Target, a bifunctional adenosylcobinamide kinase/adenosylcobinamide-phosphate guanylyltransferase from an unclassified Lysinibacillus: MHVFIGGAYNGKTAYVTQLLEEQEVAVMNGVIPEVAPACDALIIKNLEHWLIKQNLEEDEVIVKNILTNLKILEEGCQLYIIVTDMGRGVVPMEKQTRLLRDTCGRLYQALFAEAKQVDRIWYGIAERIK

Starting antibody Fv: VH: QVQLQHSGGGLEQPGGSLRISCAASGFPVLLENMSWVRQAPGKGLQWVSTIIDLSGTTHYADSVRGRFTVSRDTSKNMVYLQMNSLRVEDTALYYCVKMNDEDAFWGQGTLVTVSS VL: DIQMTQSPATLSVSPGETVTLSCRASQSINGFIAWYRHKAGQAPMILVSGLVGRISGAPARFSGSGYGTEFTLTITSLQSEDFAVYYCLQQYSDRHTFGQGTKVEVK

A model of the two together, with the target as the first chain:
Amino acid sequence: MHVFIGGAYNGKTAYVTQLLEEQEVAVMNGVIPEVAPACDALIIKNLEHWLIKQNLEEDEVIVKNILTNLKILEEGCQLYIIVTDMGRGVVPMEKQTRLLRDTCGRLYQALFAEAKQVDRIWYGIAERIK
Amino acid sequence: QVQLQHSGGGLEQPGGSLRISCAASGFPVLLENMSWVRQAPGKGLQWVSTIIDLSGTTHYADSVRGRFTVSRDTSKNMVYLQMNSLRVEDTALYYCVKMNDEDAFWGQGTLVTVSS
Amino acid sequence: DIQMTQSPATLSVSPGETVTLSCRASQSINGFIAWYRHKAGQAPMILVSGLVGRISGAPARFSGSGYGTEFTLTITSLQSEDFAVYYCLQQYSDRHTFGQGTKVEVK
């Protein structure tokens, strides 16, 4: 599993897509498939779009289930996860926004722990951070 | 289907205030960068402001900094532009835009007129 | 702020022609450029991104090129809907800036 992280307007998807341009690639946008598609590489992006639909009061269970599903998918293809850097923005006042931000933070820590490689994308340039 | 529905435009006097609104459907505004872009009569496009996805960080063009405030109500899936200390040069068609580094979706815009 | 300078200001051409529009940044923006077509009475339409190329749903006759400070938009075989104003936009900095536009008009 290879994780890419960067802020808005940093070219994350374009970088990963170009890296994999000679392979058979499937892209999942805000979706975690139950079964690996027929592909050499699977890109999963915008996991927060999937998370916002979940009951975030049980965030530890959600994160564990995501990691378990990703490990199963990785058995069938090369897995590439693109995540958005939350930065040091102002703490949100709304409870649901805080829950989502906290859940994303826990998910990202778990992804970074499981990944073989983690790169930060900044202005279209990758920097290895694990 | 992504849709951006504008409201709140109108006529104001210099020094007045106005709030314009953008109702989004088909995506949560919390998870997208939402921008305001304007076009004054006979002029080109001008970026005005952006509110960044989960971080909620805001950015402004120099011409509106300190006078305009971009905000959102994530429970109603709304984006707002509060315009204070209005000037004649703020007269423009204001677009709400779902804007990122790979694509953009534009609303139809709402007209703000500032005149005495 | 990063200034985006478009040229020419106005271009008079016939339908079916191929045209190239230019955009220059006051400093490097790597590939963080977008190109828009703006027809009167309609919302602007994104055509090309320097990061992904032609945007899904944009006509195949549009292509972009460039990196750093110099960028071009090429329109092959101009159609009637292509007589419009074209803008480049930099999204390299947090404070986005549009070029002043190029008007493409019928000869």

The site included the target's loop from Ala8 to Gly11, the region from Trp122 to Gly124, and a surface containing Glu48, His49, Ile52, Met86 and Leu100. At the start, CDR-H1 and CDR-H2 covered that last surface, while CDR-H3 and VL met around Tyr9, with VL also reaching Tyr123. Residues labelled VH or VL belong to the antibody and all others to the target, numbered sequentially along each chain.

Every structure and outcome here came from prediction, and binding was never measured.

## Round 1

VH S55N/D101F gave a poorer predicted binder than the start. VH Ser55 had only grazed Met86, Gly89 and Val90, whereas VH Asp101 had rested against Tyr9 and hydrogen-bonded to the Gly11 backbone. Phenylalanine cannot make that bond with its side chain, a plausible cost. The variant could not be placed reliably, however, so its contacts were unknown.

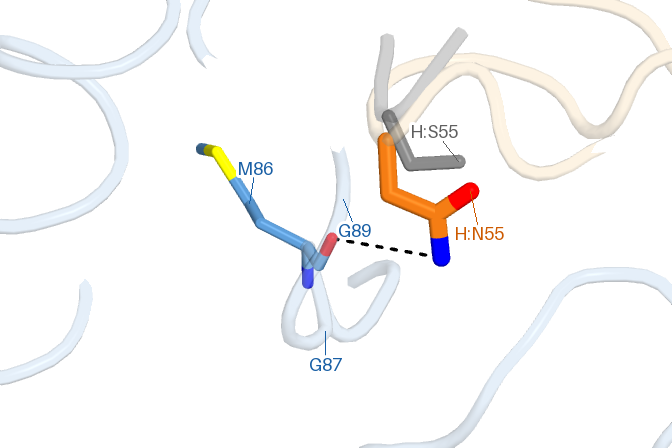
VH S55N near Met86, Gly87 and Gly89, with the old side chain gray, the new one orange and target residues blue. The close-ups each come from a single predicted structure, whose polar contacts are dashed; some don't hold up in repeat predictions, and the text doesn't count them.

## Round 2

The calculation disfavored VH P28Q/L54I/D101W. In the starting design, VH Pro28 lay against Ile52, and VH Leu54 against Glu48, Met86 and Leu100. Isoleucine branches closer to the backbone than leucine and may have fitted differently, while tryptophan again put a bulky ring in place of VH Asp101. No dependable pose emerged to distinguish these possibilities.

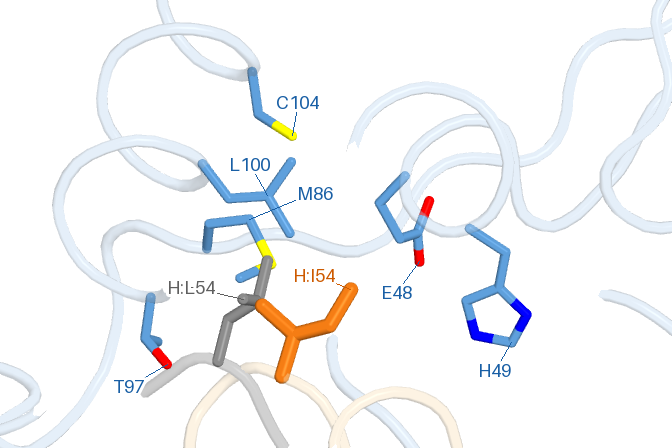
VH L54I with Glu48, His49, Met86 and Leu100.

## Round 3

VH L31Y with VL Y92F was a poorer predicted binder. VH Leu31 had nestled against Glu48, His49 and Ile52, and VL Tyr92 against Tyr123. The first replacement added considerable bulk and the second only removed a hydroxyl, so crowding at VH 31 was a reasonable suspicion. The binding arrangement was too uncertain to confirm it, and the starting design stayed in place.

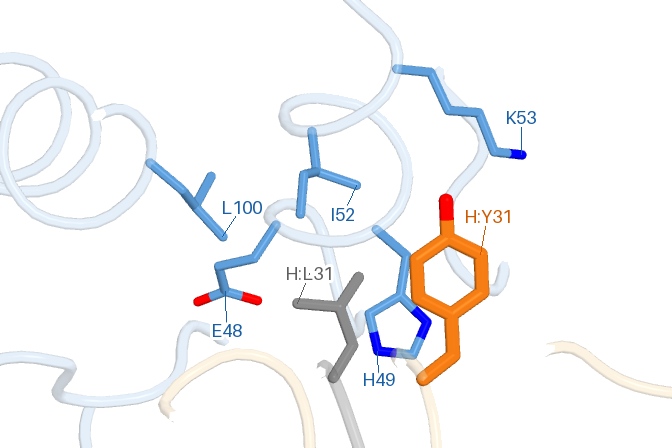
VH L31Y beside Glu48, His49 and Ile52.

## Round 4

VH P28D/D101E left the prediction essentially unchanged and was not kept. Aspartate put a charge where VH Pro28 had touched the nonpolar Ile52, while glutamate preserved the acid at VH 101 on a longer side chain. Without a trustworthy pose, the tie did not show that the original contacts had survived.

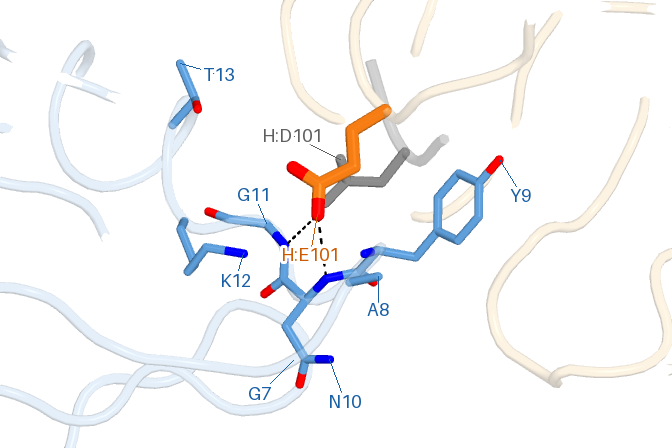
VH D101E beside the target segment from Gly7 to Thr13.

## Round 5

VL S93L/H96F was strongly favored by the calculation and became the best design so far. VL Ser93 had made no consistent contact. Leucine there lay against Trp122 and Tyr123, and its backbone hydrogen-bonded to Tyr123. VL His96 had touched Tyr9, whereas the new phenylalanine had no persistent partner in this model. Nonpolar packing against the aromatic pair was the likeliest source of the gain, although the replacements were not tested separately.

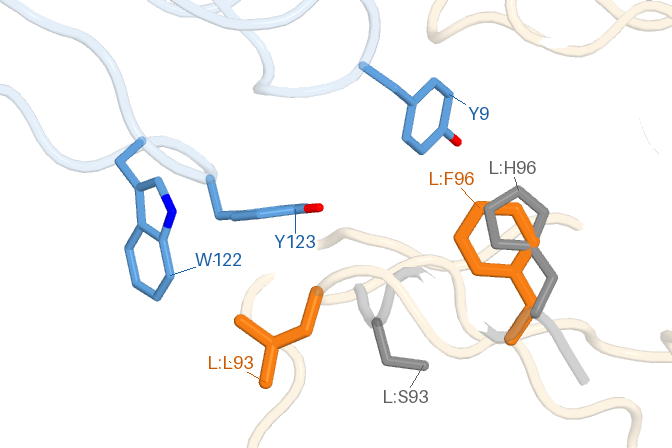
VL S93L/H96F with Tyr9, Trp122 and Tyr123.

## Round 6

With VH D53Y/S55W, predicted binding was about the same as for the best design so far. Both original residues had only skimmed the target. VH Tyr53 now contacted Ala8, Thr84 and Met86 and hydrogen-bonded to Glu48, while VH Trp55 lay against Met86 and Arg88 and bonded to the Asp85 backbone. The backbone of VL Asp94 also gained a hydrogen bond to Tyr123. The contacts did not explain why this richer interface brought no benefit, and the pair was dropped.

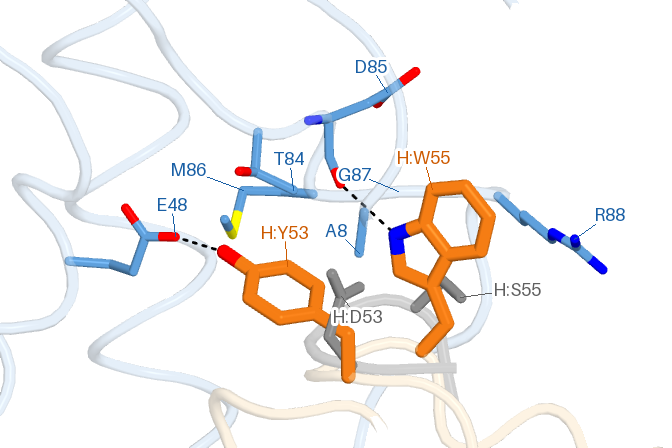
VH D53Y/S55W with Ala8, Glu48 and the stretch from Thr84 to Arg88.

## Round 7

VH N33P with VL Q91L produced a better predicted binder, and both were carried forward. VH Asn33 had been only loosely in contact with Ala8 and Tyr9 in the preceding best design, and proline settled against both. At VL 91, glutamine's contact with Tyr9 gave way to leucine's light touch on Tyr9 and Tyr123. A rigid, nonpolar ring probably suited this patch, but the gain belonged to the pair.

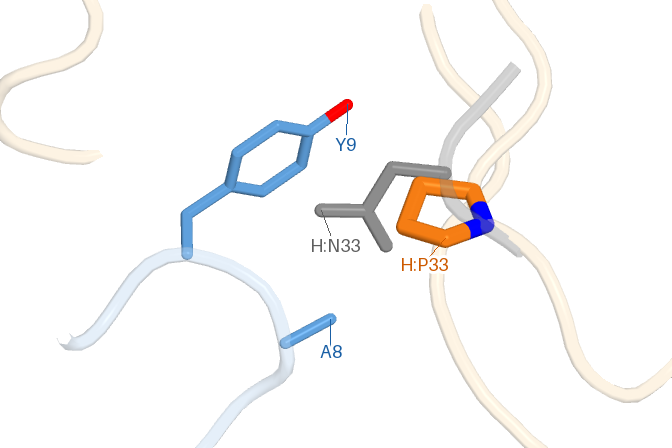
VH N33P against Ala8 and Tyr9.

## Round 8

VH L54W/E102V was disfavored relative to the best design so far. VH Leu54 had contacted Met86 and Cys104 and shared a backbone hydrogen bond with Met86. Tryptophan also reached Glu48, Leu100 and Arg101, but lost that bond. VH Val102 merely brushed Thr13, giving up glutamate's hydrogen bond to it and the salt bridge with Lys45. Across the interface, VL Asn30 and VL Leu93 lost their hydrogen bonds to Tyr123. Broader packing apparently did not make up for these losses.

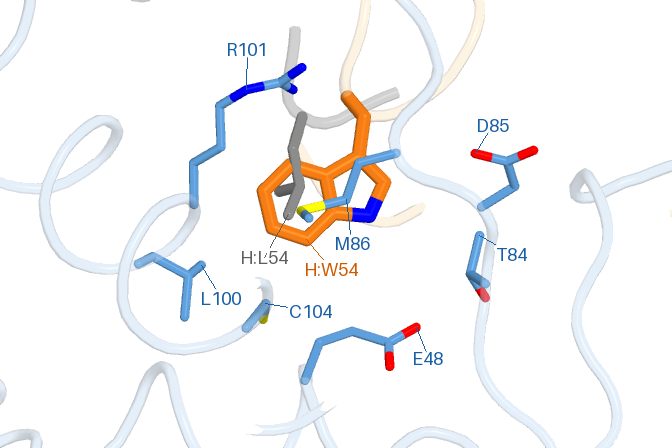
VH L54W among Glu48, Met86, Leu100, Arg101 and Cys104.

## Round 9

VH P33G/L54N made a much poorer predicted binder. Glycine removed the ring that had met Ala8 and Tyr9, leaving only a faint contact with Tyr9. VH Asn54 still touched Met86, but lost Cys104 and the backbone bond to Met86. The VL Leu93 bond to Tyr123 disappeared too. Removing nonpolar surface at both positions, with added flexibility from glycine, could account for the drop.

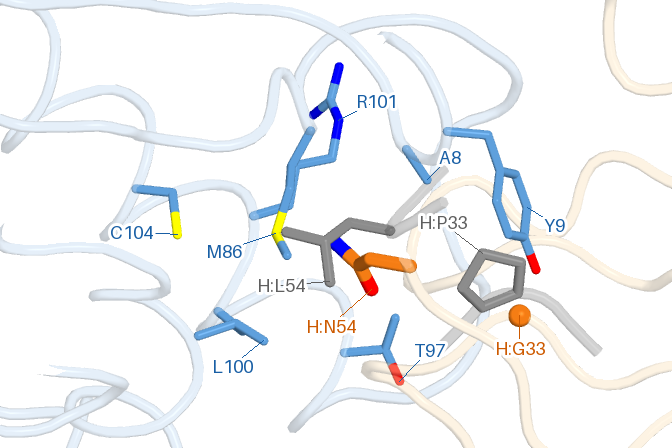
VH P33G/L54N with Ala8, Tyr9, Met86 and Cys104.

## Round 10

The calculation strongly disfavored VH L31Y with VL F32Y. VH Leu31 had still been seated against Glu48, His49 and Ile52, and VL Phe32 against Asn10, Gly11 and Tyr123. The variant had no reliable placement. Tyrosine at VH 31 had now appeared in two poorer predicted binders, though the added hydroxyl at VL 32 might also have been hard to accommodate.

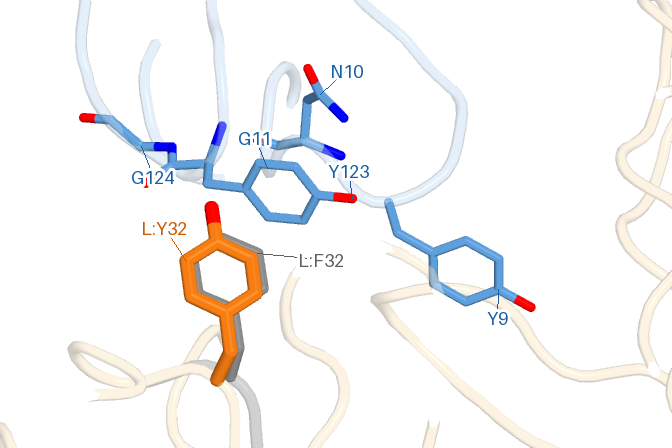
VL F32Y near Asn10, Gly11, Tyr123 and Gly124.

## Round 11

VH D53G/M99L/D103T was a better predicted binder and became the best design so far. Glycine gave up the contacts of VH Asp53 with Met86 and Gly87. VH Leu99 kept methionine's backbone hydrogen bond to Tyr9, and neither residue at VH 103 engaged the target consistently. VL Phe32 gained contact with Gly124, while VH Glu102 lost its bond to Thr13 and its salt bridge with Lys45. The contacts offered no clear explanation. Removing two acids or easing the loop conformations may have helped.

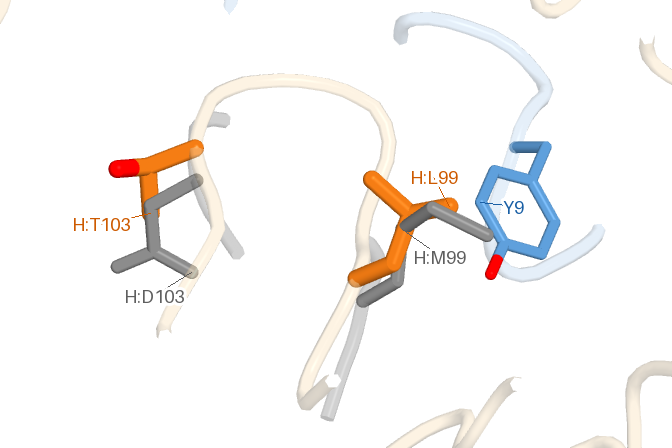
VH M99L/D103T, shown with Tyr9.

## Round 12

A much poorer predicted binder resulted from VH E102L with VL L51F. VH Glu102 had lain against Thr13, and VL Leu51 against Ala14, at the start of a target helix. Leucine removed a charge near Lys45, and phenylalanine demanded more room beside Ala14. Either could have mattered, but the pose was too uncertain to tell.

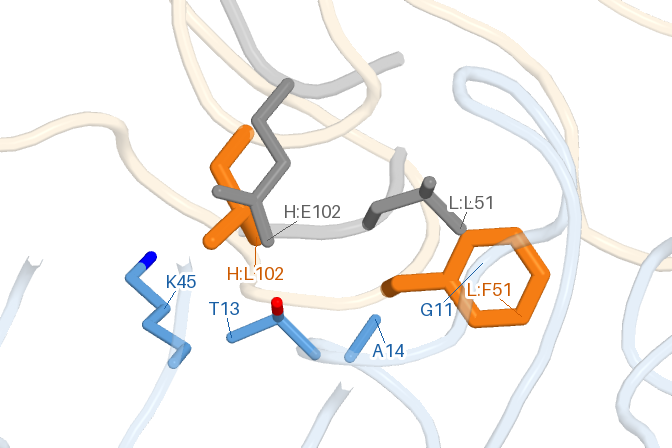
VH E102L and VL L51F with Thr13, Ala14 and Lys45.

## Round 13

VH L99M/D101E was disfavored by the calculation. Restoring methionine preserved the backbone bond to Tyr9. VH Glu101 kept aspartate's contact with Tyr9 and extended its hydrogen bonding from Gly11 to the backbone of Tyr9 and Asn10. The Lys45 salt bridge returned and VL Asp94 bonded to Tyr123, but VL Phe32 lost Gly124. Extra polar contacts thus did not ensure a better prediction. Since D101E had also been part of the tie in round 4, it could not be singled out.

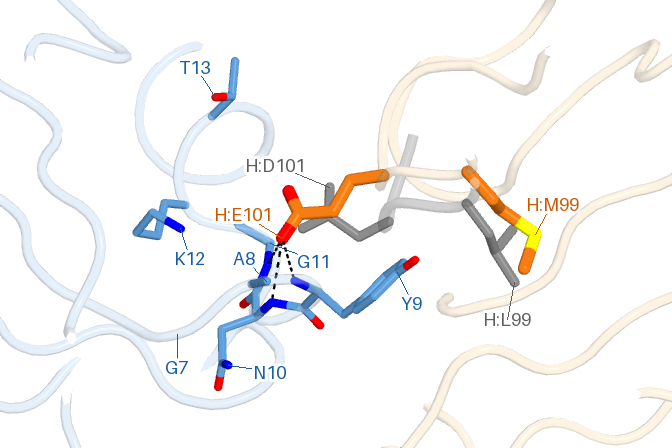
VH L99M/D101E beside Tyr9, Asn10 and Gly11.

## Round 14

VL F32R/L91M gave a far poorer predicted binder. VL Phe32 had spanned Asn10, Gly11, Tyr123 and Gly124. Arginine kept Tyr123 and hydrogen-bonded to the Asn10 backbone, but no longer covered the glycines. VL Met91, like leucine, only grazed Tyr9 and Tyr123. VH Glu102 regained its bonds to Thr13 and Lys45, and the VL Asp94 backbone bonded to Tyr123, without rescuing the design. Together with round 10, this suggested that VL 32 suited a flat ring without a polar tip.

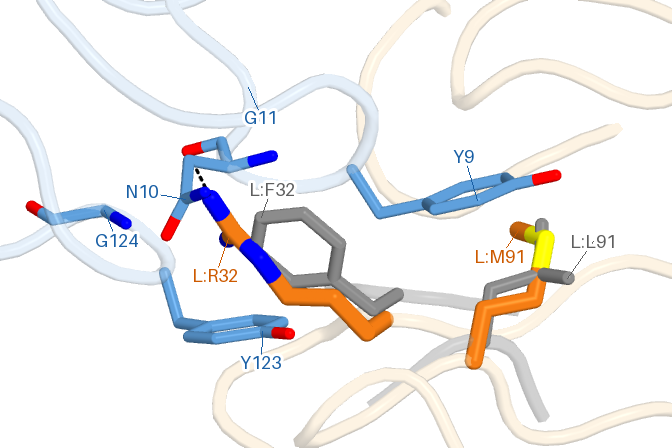
VL F32R/L91M with Tyr9, Asn10, Gly11, Tyr123 and Gly124.

## The best design and what the target favors

The best design overall came from round 11 and carried VH N33P/D53G/M99L/D103T and VL Q91L/S93L/H96F. It was a far better predicted binder than the start, with a confidently modelled interface.

Final sequence: VH: QVQLQHSGGGLEQPGGSLRISCAASGFPVLLEPMSWVRQAPGKGLQWVSTIIGLSGTTHYADSVRGRFTVSRDTSKNMVYLQMNSLRVEDTALYYCVKLNDETAFWGQGTLVTVSS VL: DIQMTQSPATLSVSPGETVTLSCRASQSINGFIAWYRHKAGQAPMILVSGLVGRISGAPARFSGSGYGTEFTLTITSLQSEDFAVYYCLQLYLDRFTFGQGTKVEVK

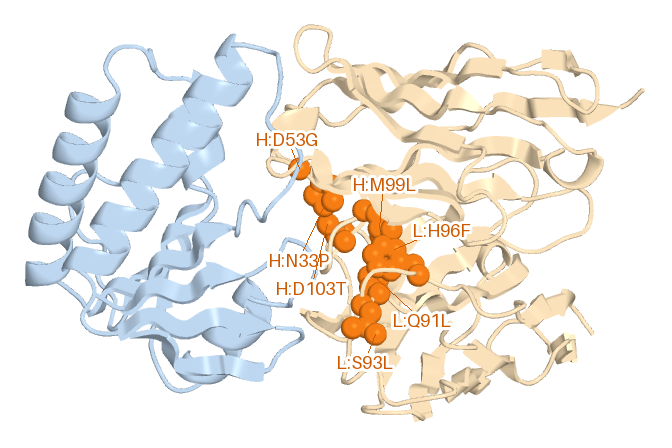
The final complex, with the target pale blue, the binder pale orange and side chains that differ from the start as orange spheres.

The predictions favored nonpolar packing around the target's exposed aromatic residues. In the final model, VH Pro33, VH Thr50, VH Ile52 and VL Phe96 surrounded Tyr9, while VL Leu93 met Trp122 and VL Tyr92 met Tyr123. VL Phe32 spanned the loop at Asn10 and Gly11 and the region around Tyr123. Hydrogen bonds accompanied this packing, from VH Leu99 to Tyr9, VH Asp101 to Gly11, and VL Asn30 and VL Leu93 to Tyr123. Leucine was the favored side chain at VH 31, beside His49 and Ile52, and at VH 54, beside Met86, Leu100 and Cys104.

The calculation disfavored designs with aromatics at VH 31 or VH 101, tyrosine or arginine at VL 32, or any tested replacement of VH Leu54. It also disfavored those with nonpolar residues at VH 102, although the Lys45 salt bridge itself appeared dispensable. These preferences were all inferred from combined replacements. Overall, the predictions favored a close nonpolar fit that preserved the hydrogen bonds to Tyr9, Gly11 and Tyr123 over simply adding bulk or polar contacts.